# Side-chain changes in a minibinder against RsfS

The binder covers a surface of the ribosomal silencing factor RsfS, from Balneolaceae, that is built from strands, short helices and loops. Tryptophans, tyrosines and aliphatic side chains lie there among charged residues.

Target sequence: MSKNSSRANQQFNSVDENKTADSDKLIKVITDALIDKKAEDVTVLDVNELTTLADKLVICHAQTDVQIKAIADNVNKETKEQLGEKAWKEEGRETRRWVILDYVNVVVHIFKEELREYYALERMWNDAPSQKFEDQPNQQ

Starting binder, 90 residues: RRRRRRRLLVETVDRIVDYIENHYMKPDMAGGRNKNEDEEKDFRKLVNHFLRMLKRAAKRNGLDEEFFEELKEEILRAEERYRRRRRRRR

Modelled complex:
């Protein structure tokens, strides 16, 4: 029978929001991937009780457009390899000054450093519980 | 359940409108001509991202299209007010 699929995903019934990875698992994989590529001031905002748009927002910054690309690529790679998850929507890859990776329950914002302060997206959610993630130093 | 989810969505739109109008909308610190164009592009990206998330949330929560369109209009009106204020300052 004919077997051409125009989108190569004929087995895909629909975007299944019930199959979206648990936000805690996504957060673990995403924050590890961000820190692996030296994203700075990685901050997770728990917006679950404040909005229905997402469970968590992850905000970080980097110093160069090359680093921003490396960070975004690593998040995509690790979420796909570890969880089988692909971003529902991505924005800003072409400019590399503010990249958004939207995994439905978790939305990741990767800013060039000066733009993070300028847009101040975190102030929109300043009443959300927050947690910072940092690279751990060698321990002796 | 649906009533709480509807309320949260309305409150979310209020946060977005407030962000557009009051907290972020006066960012004229840095600058050349090129930074202004980049800023407008960034802002349009953010507004479009909010609208996509809003539509997804409304559909996910079983809220009707008329309700979504009303919320969308609030955001677009705030964006228009922001652009008018930016033009006057220029």
């Amino acid at each position: 029978m004919s077997k051409n699929s125009s989108r190569a995903n004929q087995q895909f019934n629909s975007v299944d929001e019930n199959k979206t990875a648990d936000s805690d698992k996504l957060i673990k994989v995403i924050t590890d991937a961000l820190i692996d590529k030296k994203a700075e001031d990685v901050t997770v905002l728990d917006v679950n009780e404040l909005t229905t748009l997402a469970d968590k927002l992850v905000i970080c910054h980097a110093q160069t457009d090359v680093q921003i690309k490396a960070i975004a690529d690593n998040v995509n790679k690790e979420t796909k390899e570890q969880l089988g998850e692909k971003a529902w929507k991505e924005e800003g890859r072409e400019t590399r000054r503010w990249v958004i990776l939207d995994y439905v329950n978790v939305v990741v914002h990767i800013f060039k450093e000066e733009l993070r302060e300028y847009y101040a997206l975190e102030r929109m959610w300043n009443d959300a519980p927050s947690q910072k993630f940092e690279d751990q130093p060698n321990q002796q | 359940r649906r009533r709480r989810r509807r309320r949260l969505l309305v409150e979310t739109v209020d946060r977005i409108v407030d962000y557009i109008e009051n907290h972020y909308m006066k960012p004229d610190m840095a600058g050349g001509r090129n930074k202004n164009e980049d800023e407008e592009k960034d802002f349009r990206k953010l507004v479009n991202h909010f609208l996509r998330m809003l539509k997804r949330a409304a559909k996910r929560n079983g809220l009707d299209e008329e309700f979504f369109e009303e919320l969308k209009e609030e955001i677009l009106r705030a964006e228009e007010r922001y652009r008018r204020r930016r033009r006057r300052r220029r």

All structures and binding outcomes here are predictions, untested by experiment. Each mutant is made from the template, meaning the best design so far, and replaces it only if predicted to bind better. Target residues are labelled as such, and all others belong to the binder.

## Arg15 to Leu, Tyr24 to Met

In the first helix, Arg15 lies against target Leu50, Met124 and Trp125, hydrogen-bonds to that methionine's backbone and forms a salt bridge with target Asp127. Tyr24 makes no lasting contact.

Relative to the template, these changes seem to disfavor complex formation in the model. Leu15 reaches only target Trp125, Met24 stays unengaged, and Asp42 loses its hydrogen bond to target Tyr119. Losing arginine's long stem and charged tip is the likely cost.

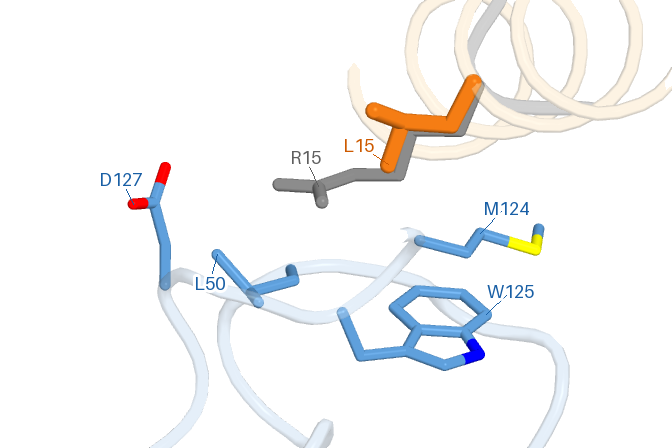
Arg15 to Leu beside target Leu50, Met124, Trp125 and Asp127, with the old side chain gray, the new one orange and target residues blue. Throughout, dashed lines are the polar contacts of just the one model drawn; a bond that most other predictions lack is treated as absent in the text.

## Asn22 to Arg, Lys45 to Met

Asn22 has no stable partner. Lys45, in the second helix, hydrogen-bonds to the backbone of target Trp98.

This mutant is predicted to gain affinity and becomes the template. Met45 rests on target Glu91, Trp98 and Ile100, and His23 gains a hydrogen bond to the backbone of target Tyr119. Arg22 finds no steady contact. Methionine's flexible, nonpolar chain plausibly suits this largely hydrophobic strand surface, although the changes are not tested separately.

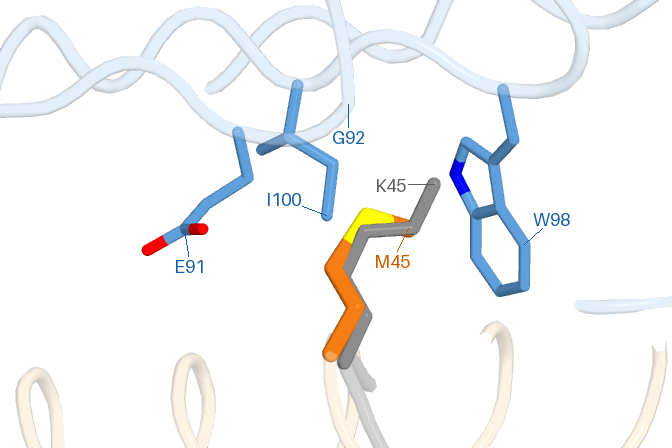
Lys45 to Met with target Glu91, Trp98 and Ile100.

## His49 to Tyr, Arg56 to Phe

Farther along the second helix, His49 touches target Ile100 and Asp102. Arg56 forms a salt bridge with that aspartate and leans on target Trp88 and Val104.

The predicted grip is far looser than before. Tyr49 contacts target Ile100, Val107 and His109, while Phe56 keeps only target Val104. Both positions let go of target Asp102, so leaving this carboxylate without its polar partners probably explains much of the loss.

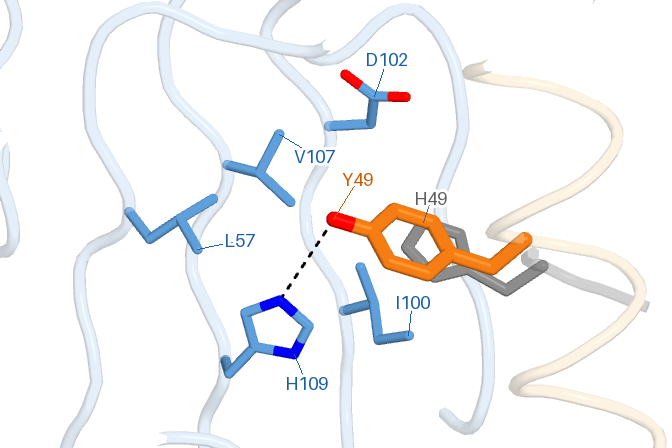
His49 to Tyr with target Ile100, Asp102, Val107 and His109.

## Tyr24 to Leu, Glu39 to Val

Tyr24 has no regular target contact. Glu39, in the second helix, sits against target Tyr118 and Tyr119 and hydrogen-bonds to the former.

In the model, this pair seems to leave complex formation unaffected. Leu24 remains unengaged, and Val39 touches only target Tyr118. New contacts may offset the missing hydrogen bond: Pro27's backbone bonds to that tyrosine, while Met29 and Lys35 reach target Glu114.

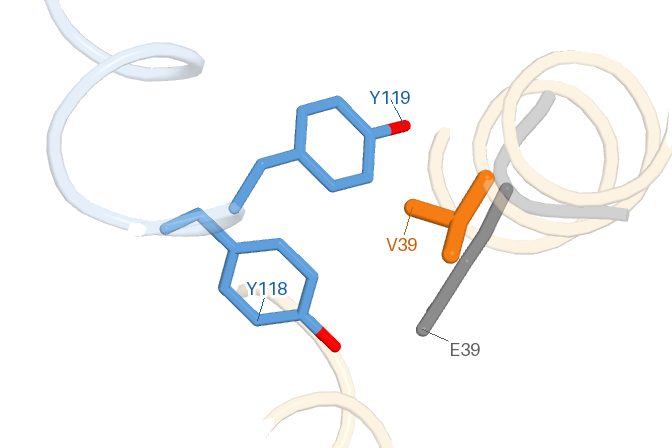
Glu39 to Val with target Tyr118 and Tyr119.

## Tyr19 to Phe, Lys26 to Glu, Met29 to Pro

Tyr19, in the first helix, nestles against target Tyr119, Leu121 and Met124 and hydrogen-bonds to that tyrosine's backbone. In the following loop, Lys26 touches target Tyr118 and bonds to its backbone, while Met29 covers target Leu115 and Tyr118.

The mutant is expected to lose affinity. Phe19 preserves the packing but lacks the bonding hydroxyl. Glu26 only grazes target Tyr118, and Pro29 gives up target Leu115. A weakened hold by the loop could be responsible, but no change is isolated.

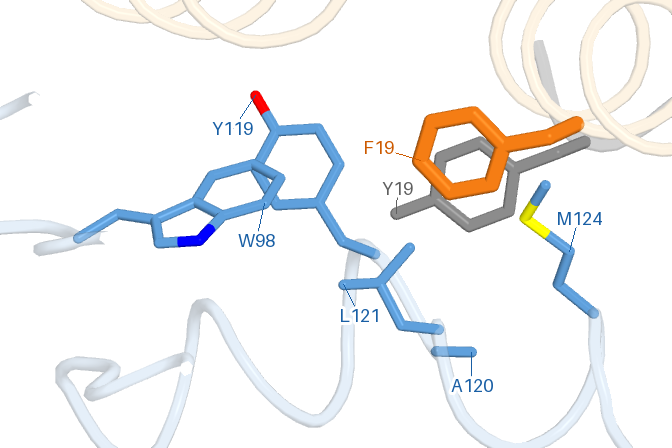
Tyr19 to Phe with target Tyr119, Leu121 and Met124.

## Tyr19 to Trp, Leu54 to Glu

Tyr19 provides its ring packing and hydrogen bond, while Leu54, in the second helix, just brushes target Leu53.

The modelled grip is looser than the template's. Trp19 still bonds to the backbone of target Tyr119 but loses target Leu121, and Ile16 leaves target Met124. Glu54 and Phe50 now touch target Leu53. The larger ring may fit poorly, or a charge may be unwelcome beside that leucine.

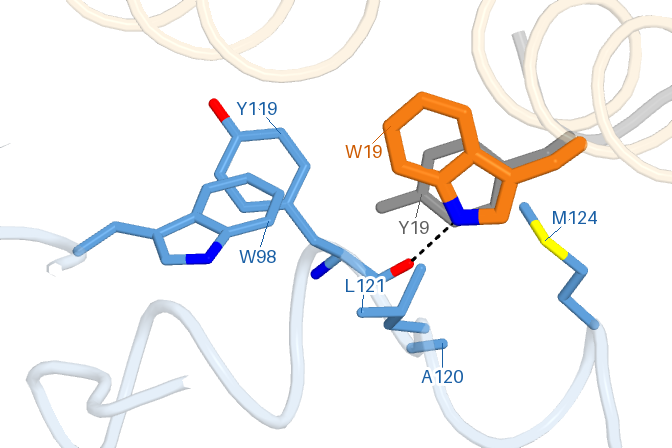
Tyr19 to Trp with target Tyr119, Leu121 and Met124.

## Tyr19 to Phe, Asp38 to Leu

Tyr19 bonds to the backbone of target Tyr119. Asp38, in the second helix, lies against target Arg97 in a salt bridge.

These changes seem to make no difference to predicted complex formation. Phe19 keeps the ring contacts and Leu38 still touches target Arg97, though Ile16 loses target Met124. Both polar interactions appear dispensable, which points toward the loop changes as the cost in the earlier Phe19 mutant.

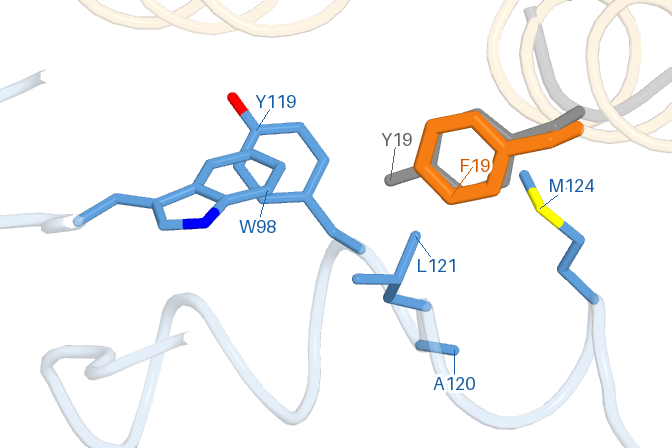
Tyr19 to Phe beside target Trp98, Tyr119, Leu121 and Met124.

## Gly32 to Ser, Glu39 to Val

Gly32, in the loop, has no steady partner, and Glu39 engages target Tyr118 and Tyr119.

The mutant keeps its predicted affinity. Ser32 adds no lasting contact, and Val39 again rests on target Tyr118 without a hydrogen bond. A small nonpolar group apparently serves as well as glutamate beside this ring.

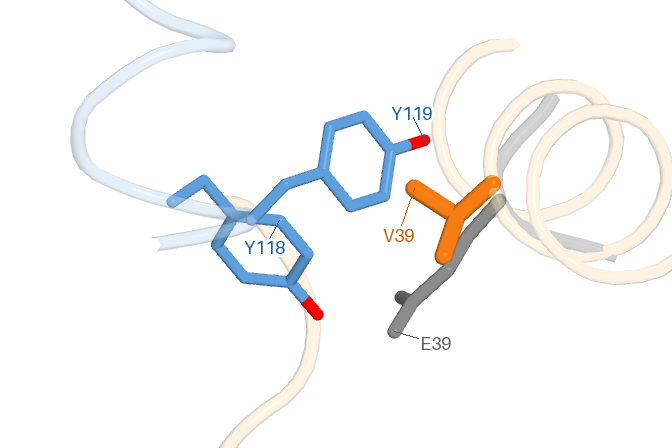
Glu39 to Val beside target Tyr118 and Tyr119.

## Thr12 to Asp, Glu39 to Val, Met53 to Gln

Thr12, in the first helix, touches target Thr51 and Leu53 and hydrogen-bonds to the threonine. Glu39 meets target Tyr118 and Tyr119, and Met53 lies on target Leu53.

The computed grip is no tighter or looser than before. Asp12 adds hydrogen bonding to target Thr52, Val39 skims the tyrosines, and Gln53 retains the leucine contact. Meanwhile, Arg4 loses its salt bridge to target Glu49 and Arg15 leaves target Leu50, so gains and losses may cancel.

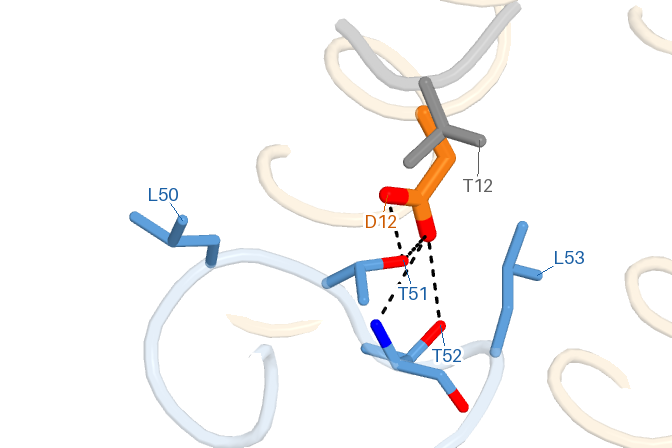
Thr12 to Asp with target Leu50, Thr51, Thr52 and Leu53.

## Glu39 to Val, Leu46 to Ile, Met53 to Gln

Along the second helix, Glu39 contacts target Tyr118 and Tyr119, Leu46 contacts target Trp98, and Met53 contacts target Leu53.

Relative to the template, this combination seems to favor complex formation in the model, and all three changes are carried forward. Val39 touches target Tyr118, while Ile46 and Gln53 keep their predecessors' partners. Pro27 gains a backbone hydrogen bond to target Tyr118, and Asp42 leaves target Trp98.

The contacts do not readily explain the gain. Comparison with the previous mutant suggests that either Ile46 helps or Asp12 masked a benefit.

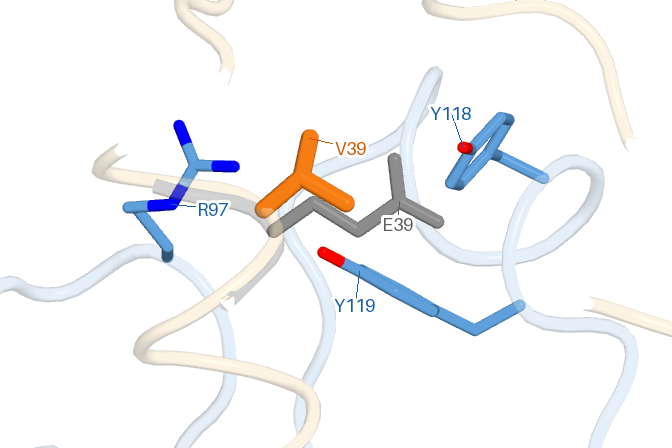
Glu39 to Val with target Arg97, Tyr118 and Tyr119.

## Leu8 to Arg, Pro27 to Leu, Arg81 to Lys

Leu8, early in the first helix, touches target Thr52. Pro27's backbone bonds to target Tyr118, and Arg81, in the third helix, has no steady contact.

Affinity is predicted to hold level. Arg8 adds a salt bridge to target Glu49, and Lys81 stays unengaged. Leu27 loses the hydrogen bond, His23 leaves target Tyr119, and Tyr19 leaves target Leu121. The new charge pair may balance these losses, or none may matter much.

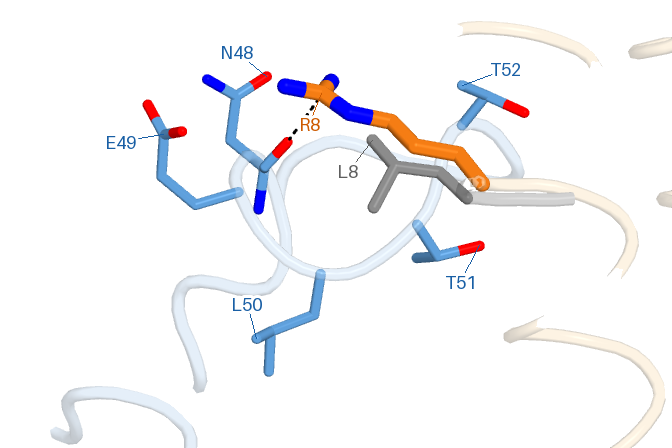
Leu8 to Arg with target Glu49 and Thr52.

## Leu8 to Arg, Tyr19 to Phe

Leu8 rests on target Thr52, and Tyr19 spans target Tyr119, Leu121 and Met124.

The modelled grip is about as tight as before. Arg8 pairs with target Glu49 and bonds to the backbone of target Asn48, while Phe19 retains only target Leu121. Polar contacts at the interface's edge must compete with water, which may limit their value.

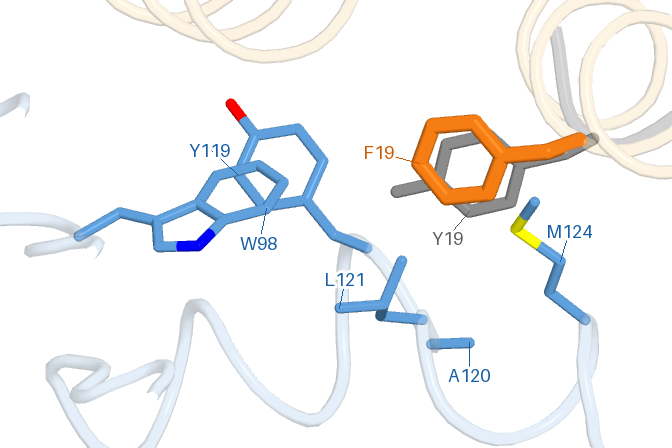
Tyr19 to Phe near target Tyr119, Ala120, Leu121 and Met124.

## Arg5 to Ser, Gln53 to Tyr

Arg5 only brushes target Thr52, while Gln53 lies against target Leu53.

These changes seem to work against complex formation in the prediction. Ser5 remains marginal. Tyr53 extends to target Asp102 and Val107, and Arg52 loses contact with target Lys89. Despite its wider reach, the rigid ring may crowd a site that accepts flexible methionine or glutamine.

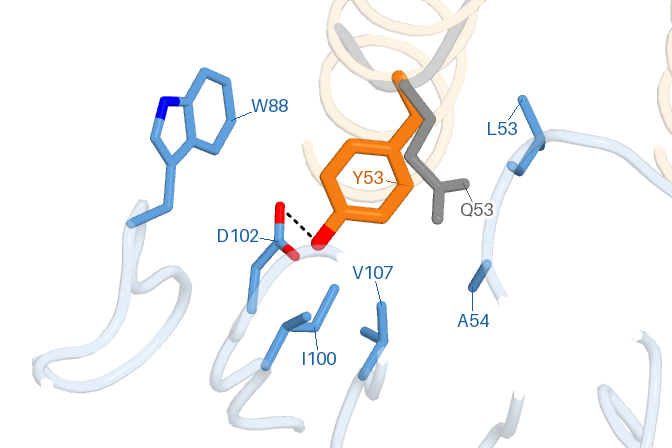
Gln53 to Tyr with target Leu53, Asp102 and Val107.

## Leu8 to Arg, Gly31 to Leu, Asp38 to Leu

Leu8 touches target Thr52, the loop's Gly31 has no stable contact, and Asp38 pairs with target Arg97.

The mutant is expected to keep its affinity. Arg8 lies against target Glu49 and Thr52 without a salt bridge, Leu31 reaches target Leu115, and Leu38 stays on target Arg97. The added peripheral packing apparently does no more than replace the lost charge pair.

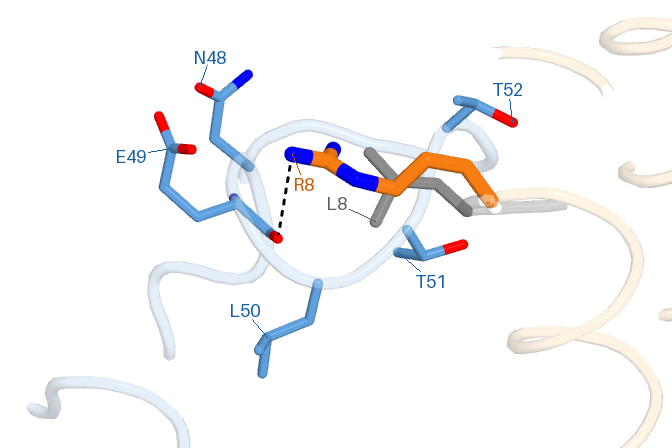
Leu8 to Arg beside target Asn48, Glu49 and Thr52.

## Tyr19 to Phe, Met29 to Glu

Tyr19 contacts target Tyr119, Leu121 and Met124. Met29 covers target Glu114, Leu115 and Tyr118.

The predicted grip is essentially unchanged. Phe19 touches only target Leu121, while Glu29 keeps target Tyr118 but sits near the like-charged target Glu114. The contacts look poorer and do not explain this tolerance, though a mobile loop might accommodate the charge.

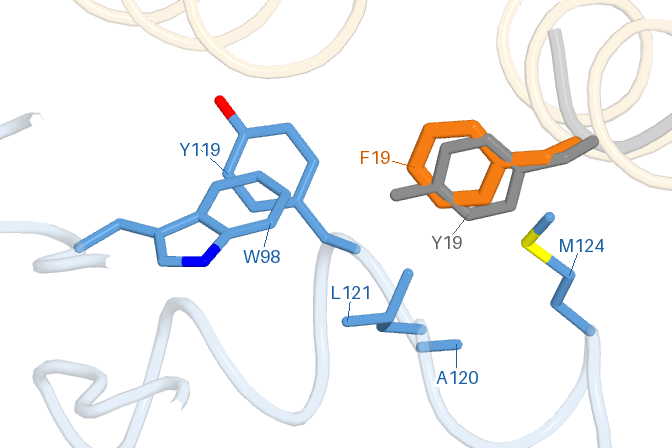
Tyr19 to Phe shown with target Tyr119, Leu121 and Met124.

## Arg15 to Gln, Tyr19 to Arg, Asp28 to Ser

Arg15 and Tyr19 together cover target Leu50, Tyr119, Leu121, Met124, Trp125 and Asp127. Asp28, in the loop, grazes target Tyr118.

Compared with the template, this set seems to disfavor complex formation in the model. Gln15 and Arg19 retain only target Met124, Ser28 has no steady contact, and Met29 leaves target Leu115. Stripping the salt bridge and aromatic cover from this patch is the probable cause.

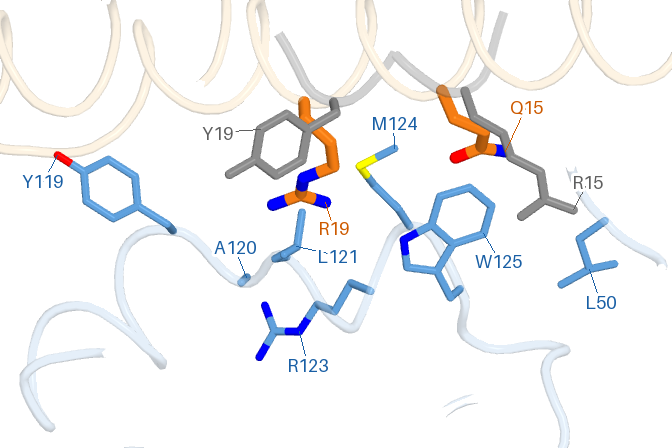
Arg15 to Gln and Tyr19 to Arg with target Leu50, Tyr119, Leu121, Met124 and Trp125.

## Pro27 to Leu, Asp38 to Leu

Pro27's backbone bonds to target Tyr118, and Asp38 forms its salt bridge with target Arg97.

The mutant retains its computed affinity. Both interactions disappear, although Leu38 still touches the arginine. His23 again leaves target Tyr119, and Tyr19 leaves target Leu121. A new salt bridge from Lys41 to target Glu94 may compensate.

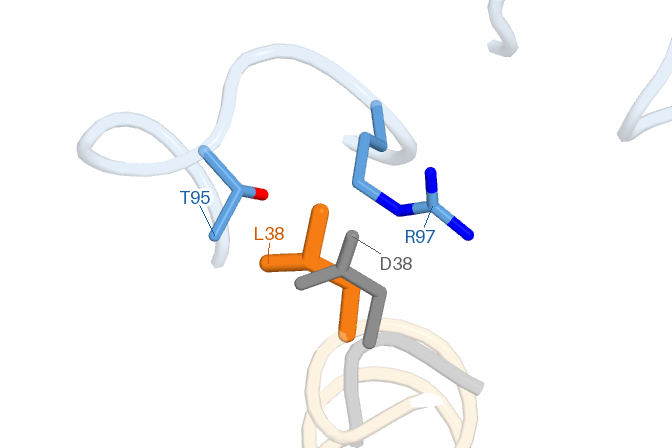
Asp38 to Leu with target Thr95 and Arg97.

## Asp28 to Asn, Asp42 to Arg

Asp28 skims target Tyr118. Asp42, in the second helix, pairs with target Arg97 and hydrogen-bonds to target Tyr119.

The grip is predicted to be neither tighter nor looser. Asn28 has no lasting contact, and Asp38 stops packing against target Arg97. Arg42 brings a like charge near that arginine but keeps the hydrogen bond and reaches target Trp98 and Leu115. This extra packing may pay for the repulsion.

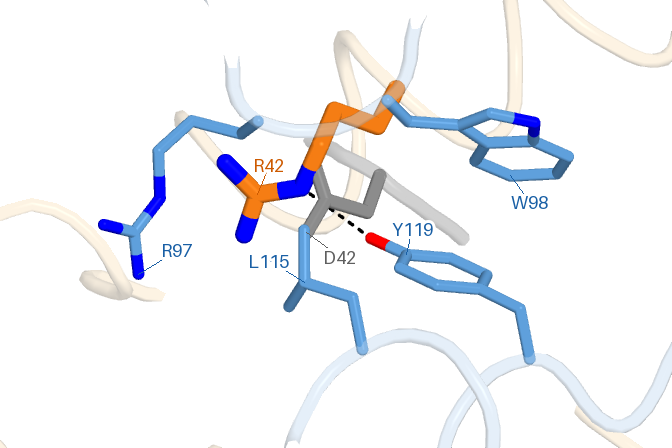
Asp42 to Arg with target Arg97, Trp98, Leu115 and Tyr119.

## Arg5 to Gly, Val39 to Ala

Arg5 grazes target Thr52, and Val39 rests on target Tyr118.

These changes seem to leave predicted complex formation as it was. Gly5 remains marginal, and Ala39 merely brushes target Arg97 and Tyr119. Neither side chain appears essential, which makes Tyr53 the likelier liability in the earlier mutant carrying Ser5.

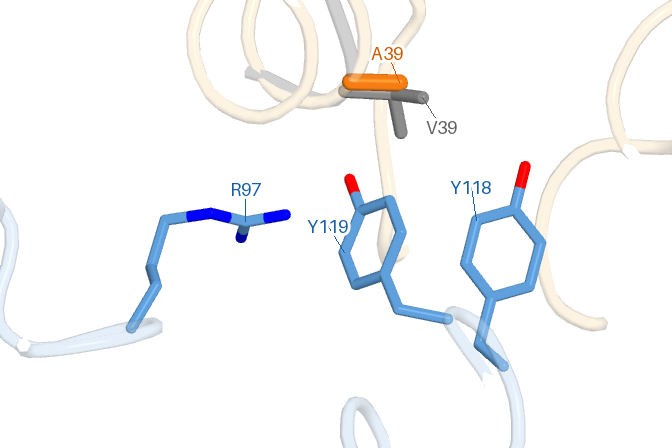
Val39 to Ala with target Arg97, Tyr118 and Tyr119.

## The resulting design

The best design carries Asn22 to Arg, Glu39 to Val, Lys45 to Met, Leu46 to Ile and Met53 to Gln. It is predicted to bind better than the starting binder, with a confidently modelled interface.

Final sequence: RRRRRRRLLVETVDRIVDYIERHYMKPDMAGGRNKNEDVEKDFRMIVNHFLRQLKRAAKRNGLDEEFFEELKEEILRAEERYRRRRRRRR

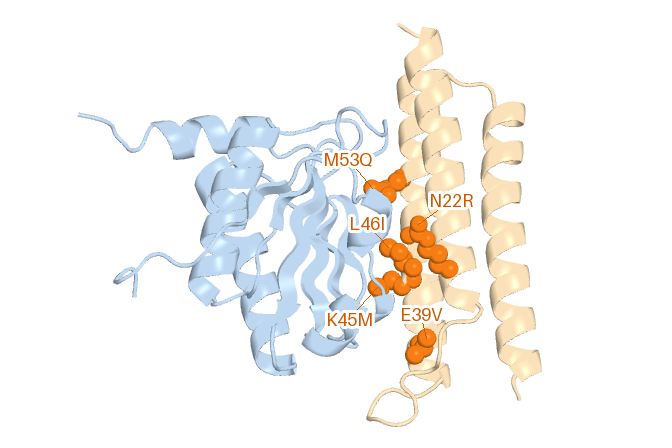
The final complex, with the target pale blue, the binder pale orange and side chains that differ from the start as orange spheres.

## What this target wants from a binder

On the first helix, the predictions favor arginine at position 15, where it spans target Met124, Trp125 and Asp127. Position 19 suits tyrosine or phenylalanine beside target Leu121, with the hydroxyl optional.

On the second helix, they favor nonpolar Met45 and Ile46 over target Trp98, polar His49 and Arg56 at target Asp102, and a flexible side chain such as glutamine at position 53. In the loop, Lys26 against target Tyr118 looks worth keeping. These preferences are inferred from changes made in combination.

Positions 5, 8, 27, 38, 39 and 42 appear more forgiving, and extra peripheral contacts bring no clear predicted gain. The predictions argue against shortening Arg15, putting tryptophan or arginine at position 19, or placing tyrosine at position 53. Above all, they disfavor replacing both His49 and Arg56 with bulky aromatics that abandon target Asp102.